The target is a Rieske domain-containing protein from Euarchontoglires, the mammalian group that includes primates and rodents. The binder is a 112-residue nanobody.

Target sequence: MTASYAAQPQIKHVRGFRPSMDPGISEQDDEKKYTSVCVGREEDIRKSERMTAVVHDREVVIFYHKGEYHAMDIRCYHSGGPLHLGEIEDFNGQSCIVCPWHKYKITLATGEGLYQSINPKDPSARPKWCSKGVKQRIHTVTVDNGNIYVTLSKEPFKCDSDFYATGEFKVIRSSS

Starting nanobody: EVQLVESGGGLVQAGGSLRLSCVASGIELDDGLSAWYRQPPGNERDWVATIQFDETTYADSVKGRFTVSRDNAKNTLYLQMNSLEPEDTATYYCWDLEDNIWGQGTLVTVSS

Modelled complex:
């Protein structure tokens, strides 16, 4: 499948996976993409409090924030902007990554898109924070013996960020 | 020194079109929440359209005829008004959430 790319031996397989001697692609490969992959050590993320990784051909970003790890698709659900270059800010008591392209706010814990709603009859009233629901796919982070592991989400619904997670799309970050 | 300045208003026949501009200075509109309002003669100010990020919403009375947009390079909010009706006659104001600031308004008169 052209949509399942592996940067490595053969096979669009797991990083941290067991290399296969078989050069062909099998249905077992789809199940293996949900195995955990070691993406680094806790000390590796200490300074920047974020890191990027490719987990079974899917680009992710890992944030360390307020003592917790959060992993999500690296490209913003809206237009594919580079979330690893965004700022983390709190909105309505929720920590969010803010996409540097269009400032979309994505909750770290749930991948929800936040926006503000105003009262049309009184725009000076305090705006209300609302959620568009889950837009950015969140992946599982576990830590074992100081190693950080990521397991891709297999939740059955589609997230808008899935569109930008294929190998056919590149994020153009440069502006000049 | 924060300012919103509307322009593009004028007299137009029913069925015509106008494009309003709102140039911001002293703040960046960016992808924040901005809106157009209008005040018909002798009436209260009514909401017309809102933009946040690149997402827009419209009052029912203008949906399908008006389009709000923003050009961040020019720090300008636009309102494209098509299929104008006499009931669209009003002073049009832009508004921005960041400083809760209003423009001075631009008059649109639609004659029958």

The site combines target strands, carrying K103, Y104, Y115, Q116 and K132, with loops carrying H78, H102 and the proline-rich stretch from I118 to P127. Numbering is sequential along each chain and follows no antibody scheme. All structures and binding effects here are calculated, and only experiments could confirm them.

## Variant 1: T50S

T50, in the binder's CDR2, grazes target I118. Replacing it with serine leaves predicted affinity essentially unchanged. S50 brushes target P120 instead, while binder L33 and E55 lose some packing. The threonine methyl group seems to contribute little, and the starting sequence remains the working design.

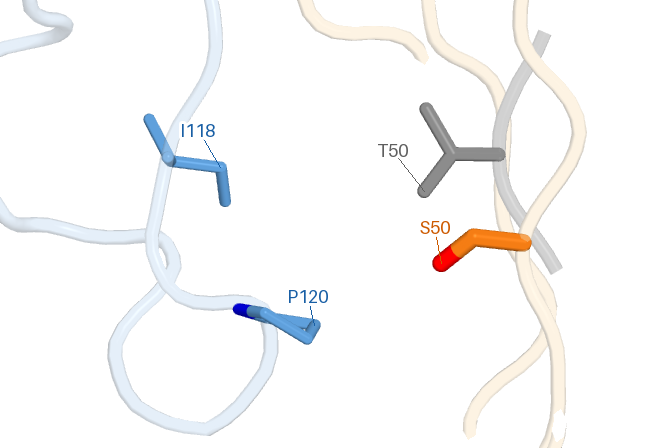
T50S near target I118 and P120, with the old side chain gray, the new one orange and target residues blue. Each close-up shows one of several predicted models, with close polar atoms joined by dashes; some don't hold up in repeat predictions, and the text doesn't count them.

## Variant 2: F53L and E55Q

In CDR2, F53 lies against target K103, Y104 and Y115. E55 packs and hydrogen-bonds with target Y104 and forms a salt bridge to target K132. The double mutant is predicted to bind far more weakly. It cannot be placed reliably on the target. Losing either the aromatic ring or the negative charge could be responsible.

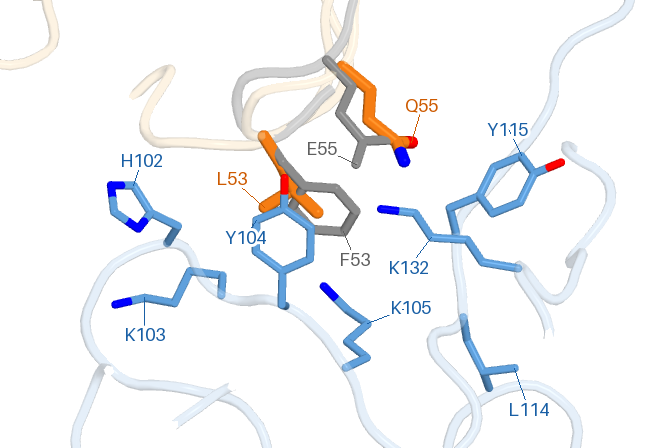
F53L and E55Q laid onto the earlier pose, near target K103, Y104, Y115 and K132.

## Variant 3: D30N and L97P

D30 in CDR1 lightly touches target K103, and L97 in CDR3 rests on target P127. With both mutated, predicted affinity is higher, and this becomes the working design. N30 remains peripheral, P97 meets target I118 as well as P127, and binder L33 also reaches P127. Proline may stiffen CDR3 against this nonpolar patch, although this variant cannot separate the two mutations.

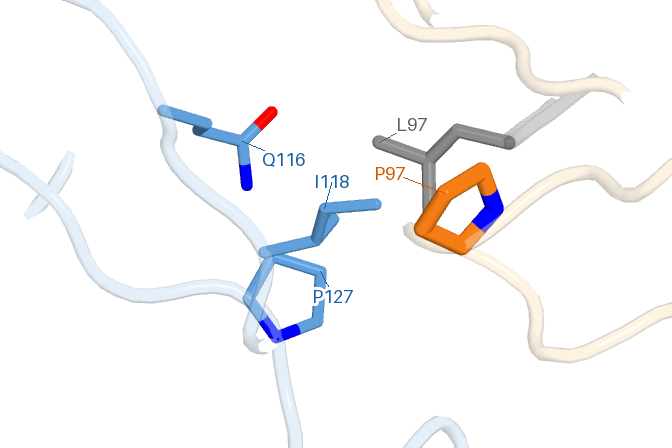
L97P beside target Q116, I118 and P127.

## Variant 4: F53L and E55S

Leucine again replaces the ring that meets target K103, Y104 and Y115, while serine replaces the glutamate that links target Y104 and K132. The pair is predicted to impair binding severely. L53 retains only Y104, S55 makes no lasting contact, and binder D54 loses its hold on target H78 and H102. These CDR2 residues may support one another, so that smaller side chains loosen their neighbors too.

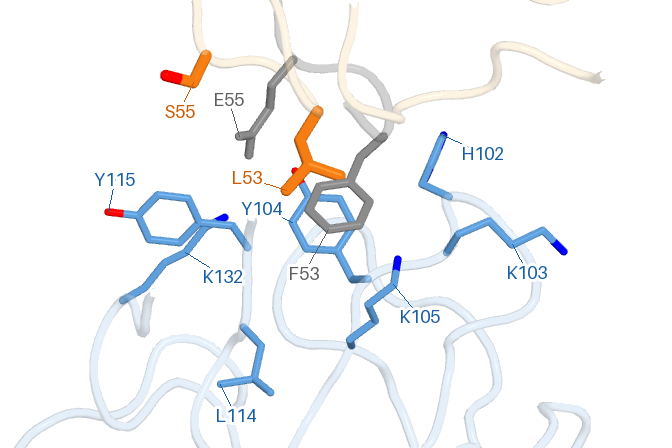
F53L and E55S near target K103, Y104, Y115 and K132.

## Variant 5: W95F

W95 in CDR3 contacts target I118 and P123. The phenylalanine variant is predicted to bind more tightly and is carried forward. F95 keeps P123 and gives up I118, while binder E98 gains a hydrogen bond to target Q116. The smaller ring may let CDR3 settle more favorably while still offering a flat face to the proline.

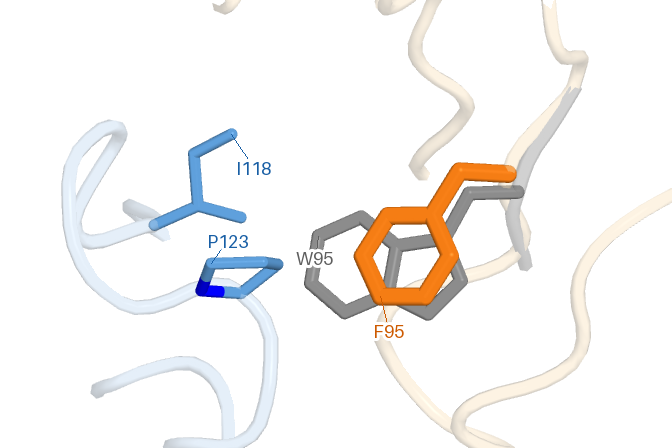
W95F with target I118 and P123.

## Variant 6: D31Q and E55L

D31 in CDR1 sits against target H102 and K103, and E55 engages target Y104 and K132. After these mutations, predicted affinity is much lower. Q31 preserves the aspartate's contacts, but L55 only skims Y104, and binder D54 slips from target H102. Leucine can form neither a hydrogen bond nor a salt bridge, making E55L the likelier cause, though D31Q also removes a charge.

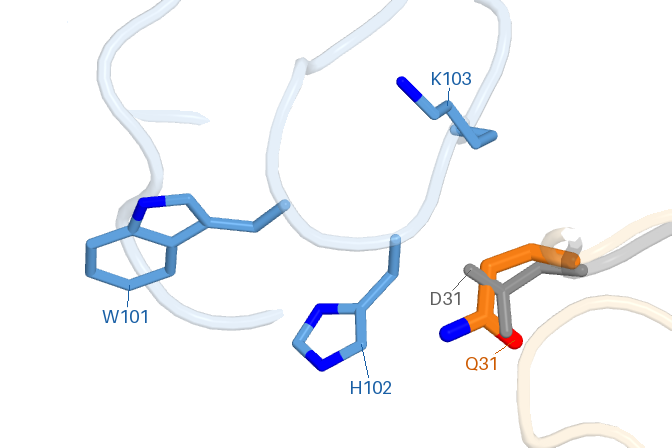
D31Q beside target W101, H102 and K103.

## Variant 7: L33F

L33 in CDR1 nestles among target Q116, I118 and P127. Phenylalanine here is predicted to impair binding. F33 adds target S117 but loses P127, suggesting that a branched side chain fits this surface better than a larger, flat ring.

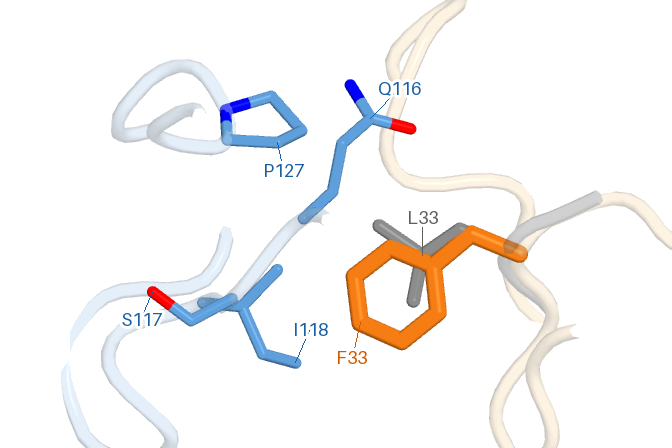
L33F among target Q116, S117, I118 and P127.

## Variant 8: N30D

Binder N30 has no persistent partner on the target. Restoring aspartate makes no appreciable difference to predicted affinity, so the working design keeps N30. D30 only grazes target K103. This suggests that L97P supplied the gain in variant 3.

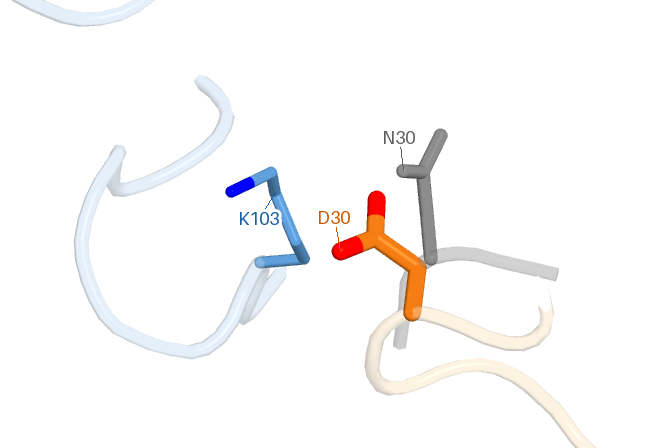
N30D near target K103.

## Variant 9: E55Q and N100Y

E55 bonds to target Y104 and K132, whereas N100 in CDR3 just brushes target P123 and S124. This variant is predicted to bind much more weakly. Y100 leans on S124 and binder Y37 gains target I118, but Q55 disengages and binder D54 loses target H102. Every variant lacking E55 has fared very poorly, which points to its carboxylate, although it has never been mutated alone.

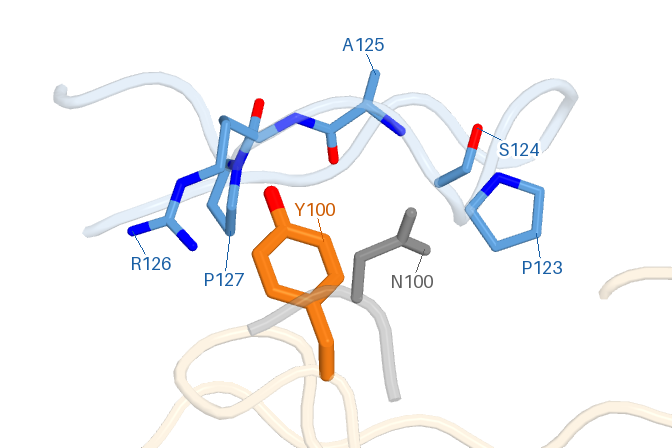
N100Y beside the target loop from P123 to P127.

## Variant 10: L33W and P97L

Binder L33 and P97 share target I118 and P127, with L33 also touching Q116. Predicted affinity is lower with tryptophan and leucine in their places. The pose shifts: W33 meets target I118 and P120, and L97 spans Q116 to I118 plus P127. Binder D31 trades target H102 and K103 for hydrogen bonds to H78 and Y104, while binder Q52 loses packing against Q116. The added bulk probably displaces the nanobody, and the new contacts do not compensate.

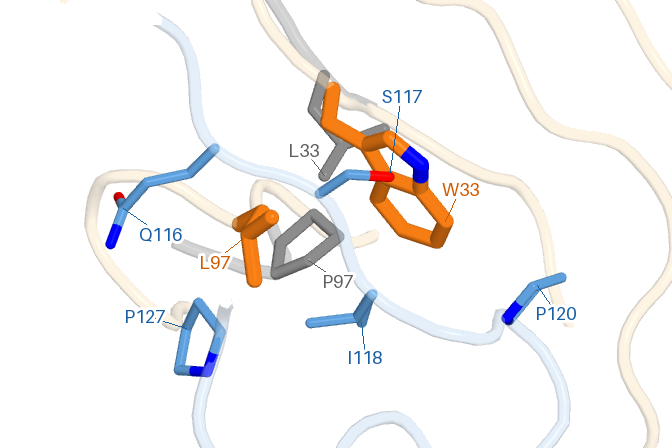
L33W and P97L near target Q116, I118, P120 and P127, with the old binder laid onto the new pose.

## Variant 11: A35H and D54M

A35 in CDR1 makes glancing contact with target I118. D54 in CDR2 hydrogen-bonds to target H78 and Y104 and lies against H102. Together the mutations are predicted to impair binding greatly. No dependable arrangement of the complex emerges. Methionine cannot reproduce the aspartate's hydrogen bonds, and histidine may crowd the space around position 35, so either could be at fault.

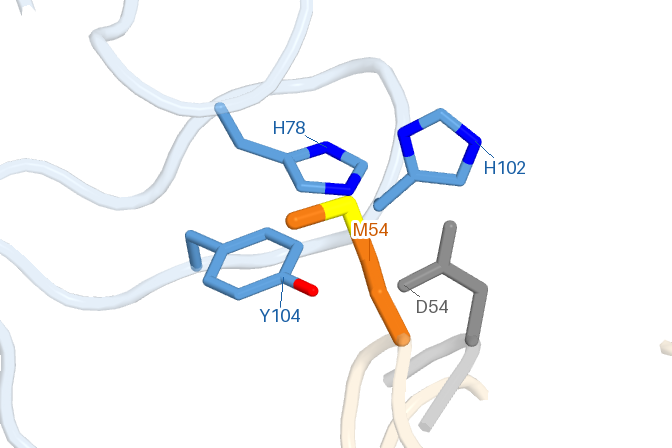
D54M laid onto the earlier pose, near target H78, H102 and Y104.

## Variant 12: S34N

S34 in CDR1 makes no steady contact with the target. Predicted affinity stays about level with asparagine, and the mutation is not kept. N34 also finds no partner, as expected for a side chain outside the interface.

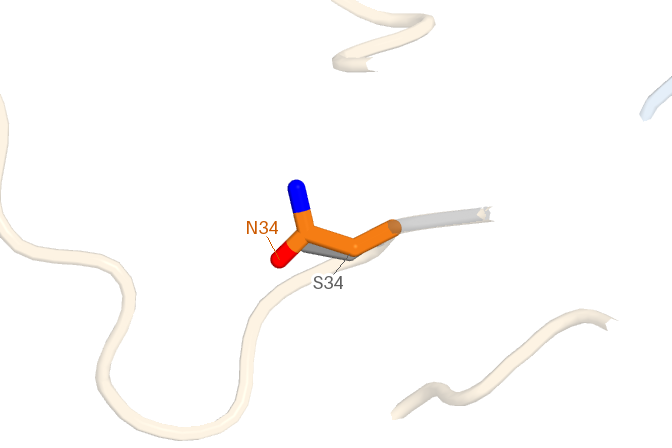
S34N, with no target residue close enough to draw.

## Variant 13: A35P

Binder A35, at the edge of target I118, now becomes proline. The variant is predicted to bind more weakly. P35 presses more closely on I118, but framework Y37 loses its hydrogen bond to the target P120 backbone, and binder D31 and E98 lose packing. Proline may distort the strand that positions Y37.

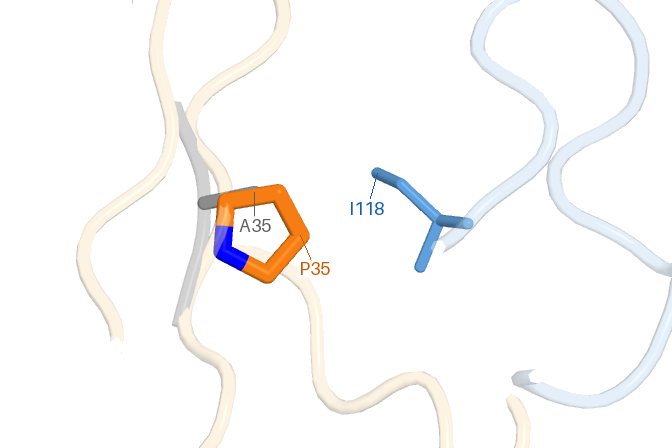
A35P next to target I118.

## Variant 14: Q52V and P97M

Q52 in CDR2 lies along target Y115 and Q116 and hydrogen-bonds to the Q116 backbone. P97 contacts target I118 and P127. Predicted affinity is far lower for the double mutant. Its placement is too uncertain to assign contacts. Valine's side chain cannot make the hydrogen bond, and methionine removes proline's constraint on CDR3, so both may contribute.

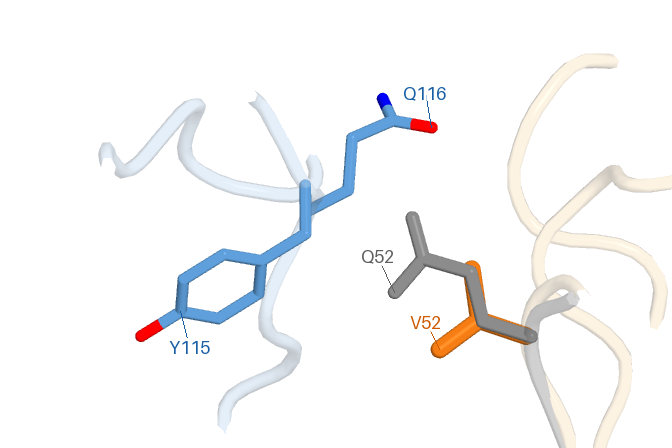
Q52V laid onto the earlier pose, beside target Y115 and Q116.

## Variant 15: E98Y

E98 in CDR3 both packs against and hydrogen-bonds to target Q116. With tyrosine, predicted affinity is lower. Y98 preserves these interactions and adds target P127, so the contacts do not explain the loss.

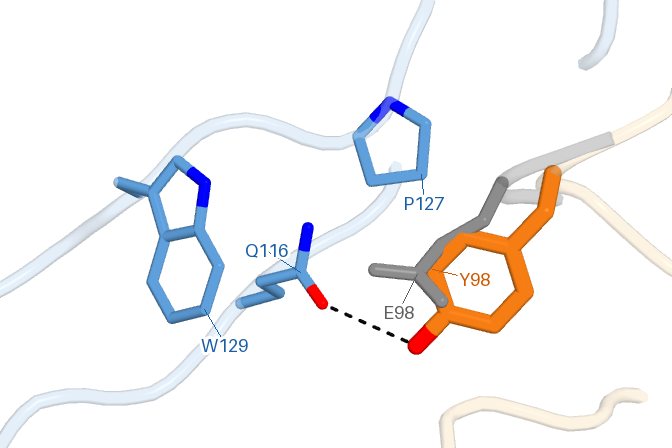
E98Y near target Q116, P127 and W129.

## Variant 16: N30D and D31G

Binder N30 lacks a stable partner, while D31 rests against target H102 and K103. This pair is predicted to improve binding and enters the working design. G31 only skims target H102, K103 and K105, but D30 now lies against K103 and forms a salt bridge with it. Because N30D alone was neutral, glycine may provide the room or flexibility that lets the aspartate reach the lysine. D31G alone is untested.

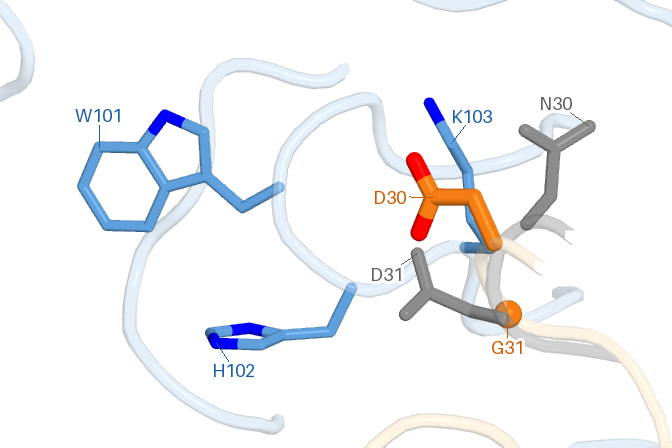
D31G and N30D near target W101, H102 and K103.

## Variant 17: D30R and Q52R

Binder D30 pairs with target K103, and Q52 meets target Y115 and the Q116 backbone. The variant with both arginines is predicted to bind far more weakly. It yields no trustworthy docking geometry. R30 would put a positive charge beside a lysine, and R52 may be too long for its site, but their effects cannot be separated.

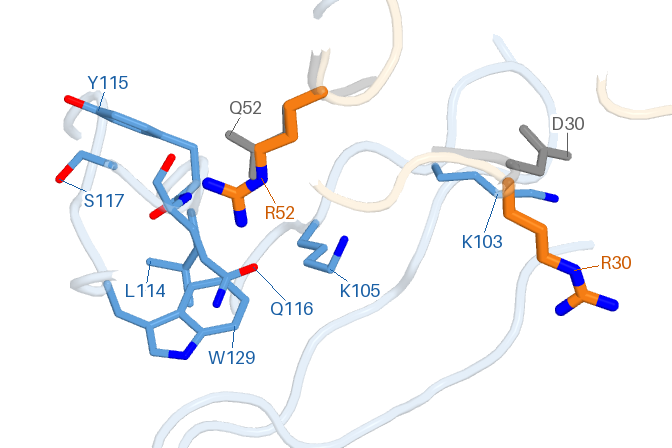
D30R and Q52R laid onto the earlier pose, near target K103, K105, Y115 and Q116.

## What the target favors

Variant 16 is the best design overall. It differs from the start by D31G, W95F and L97P, its modelled interface is confident, and its predicted affinity is much higher.

Final nanobody: EVQLVESGGGLVQAGGSLRLSCVASGIELDGGLSAWYRQPPGNERDWVATIQFDETTYADSVKGRFTVSRDNAKNTLYLQMNSLEPEDTATYYCFDPEDNIWGQGTLVTVSS

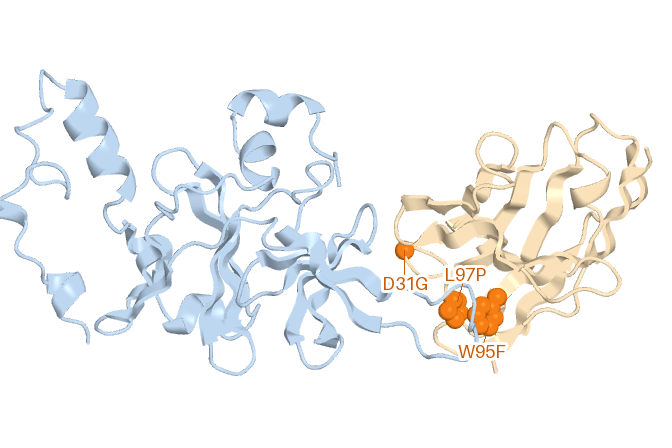
The final complex, with the target pale blue, the binder pale orange and side chains that differ from the start as orange spheres.

The predictions favor an intact CDR2: Q52 bonding to the target Q116 backbone, aromatic F53 against target K103, Y104 and Y115, acidic D54 at target H78 and Y104, and acidic E55 at target Y104 and K132. This evidence comes entirely from paired mutations, so each residue's share is uncertain. In CDR1, aspartate at 30 followed by glycine suits target K103.

The target's proline-rich loop favors moderately sized nonpolar partners, namely binder L33, F95 and P97, with E98 bonding to nearby target Q116. Framework Y37, W47 and W102 cover target P120 and P123, though they were never varied. Binder positions 34 and 50 tolerate the conservative changes tried.

The predictions argue against aromatic rings at binder positions 33 and 98, proline at 35, removal of the CDR2 acids, and arginines at 30 and 52 together on this lysine-bearing face.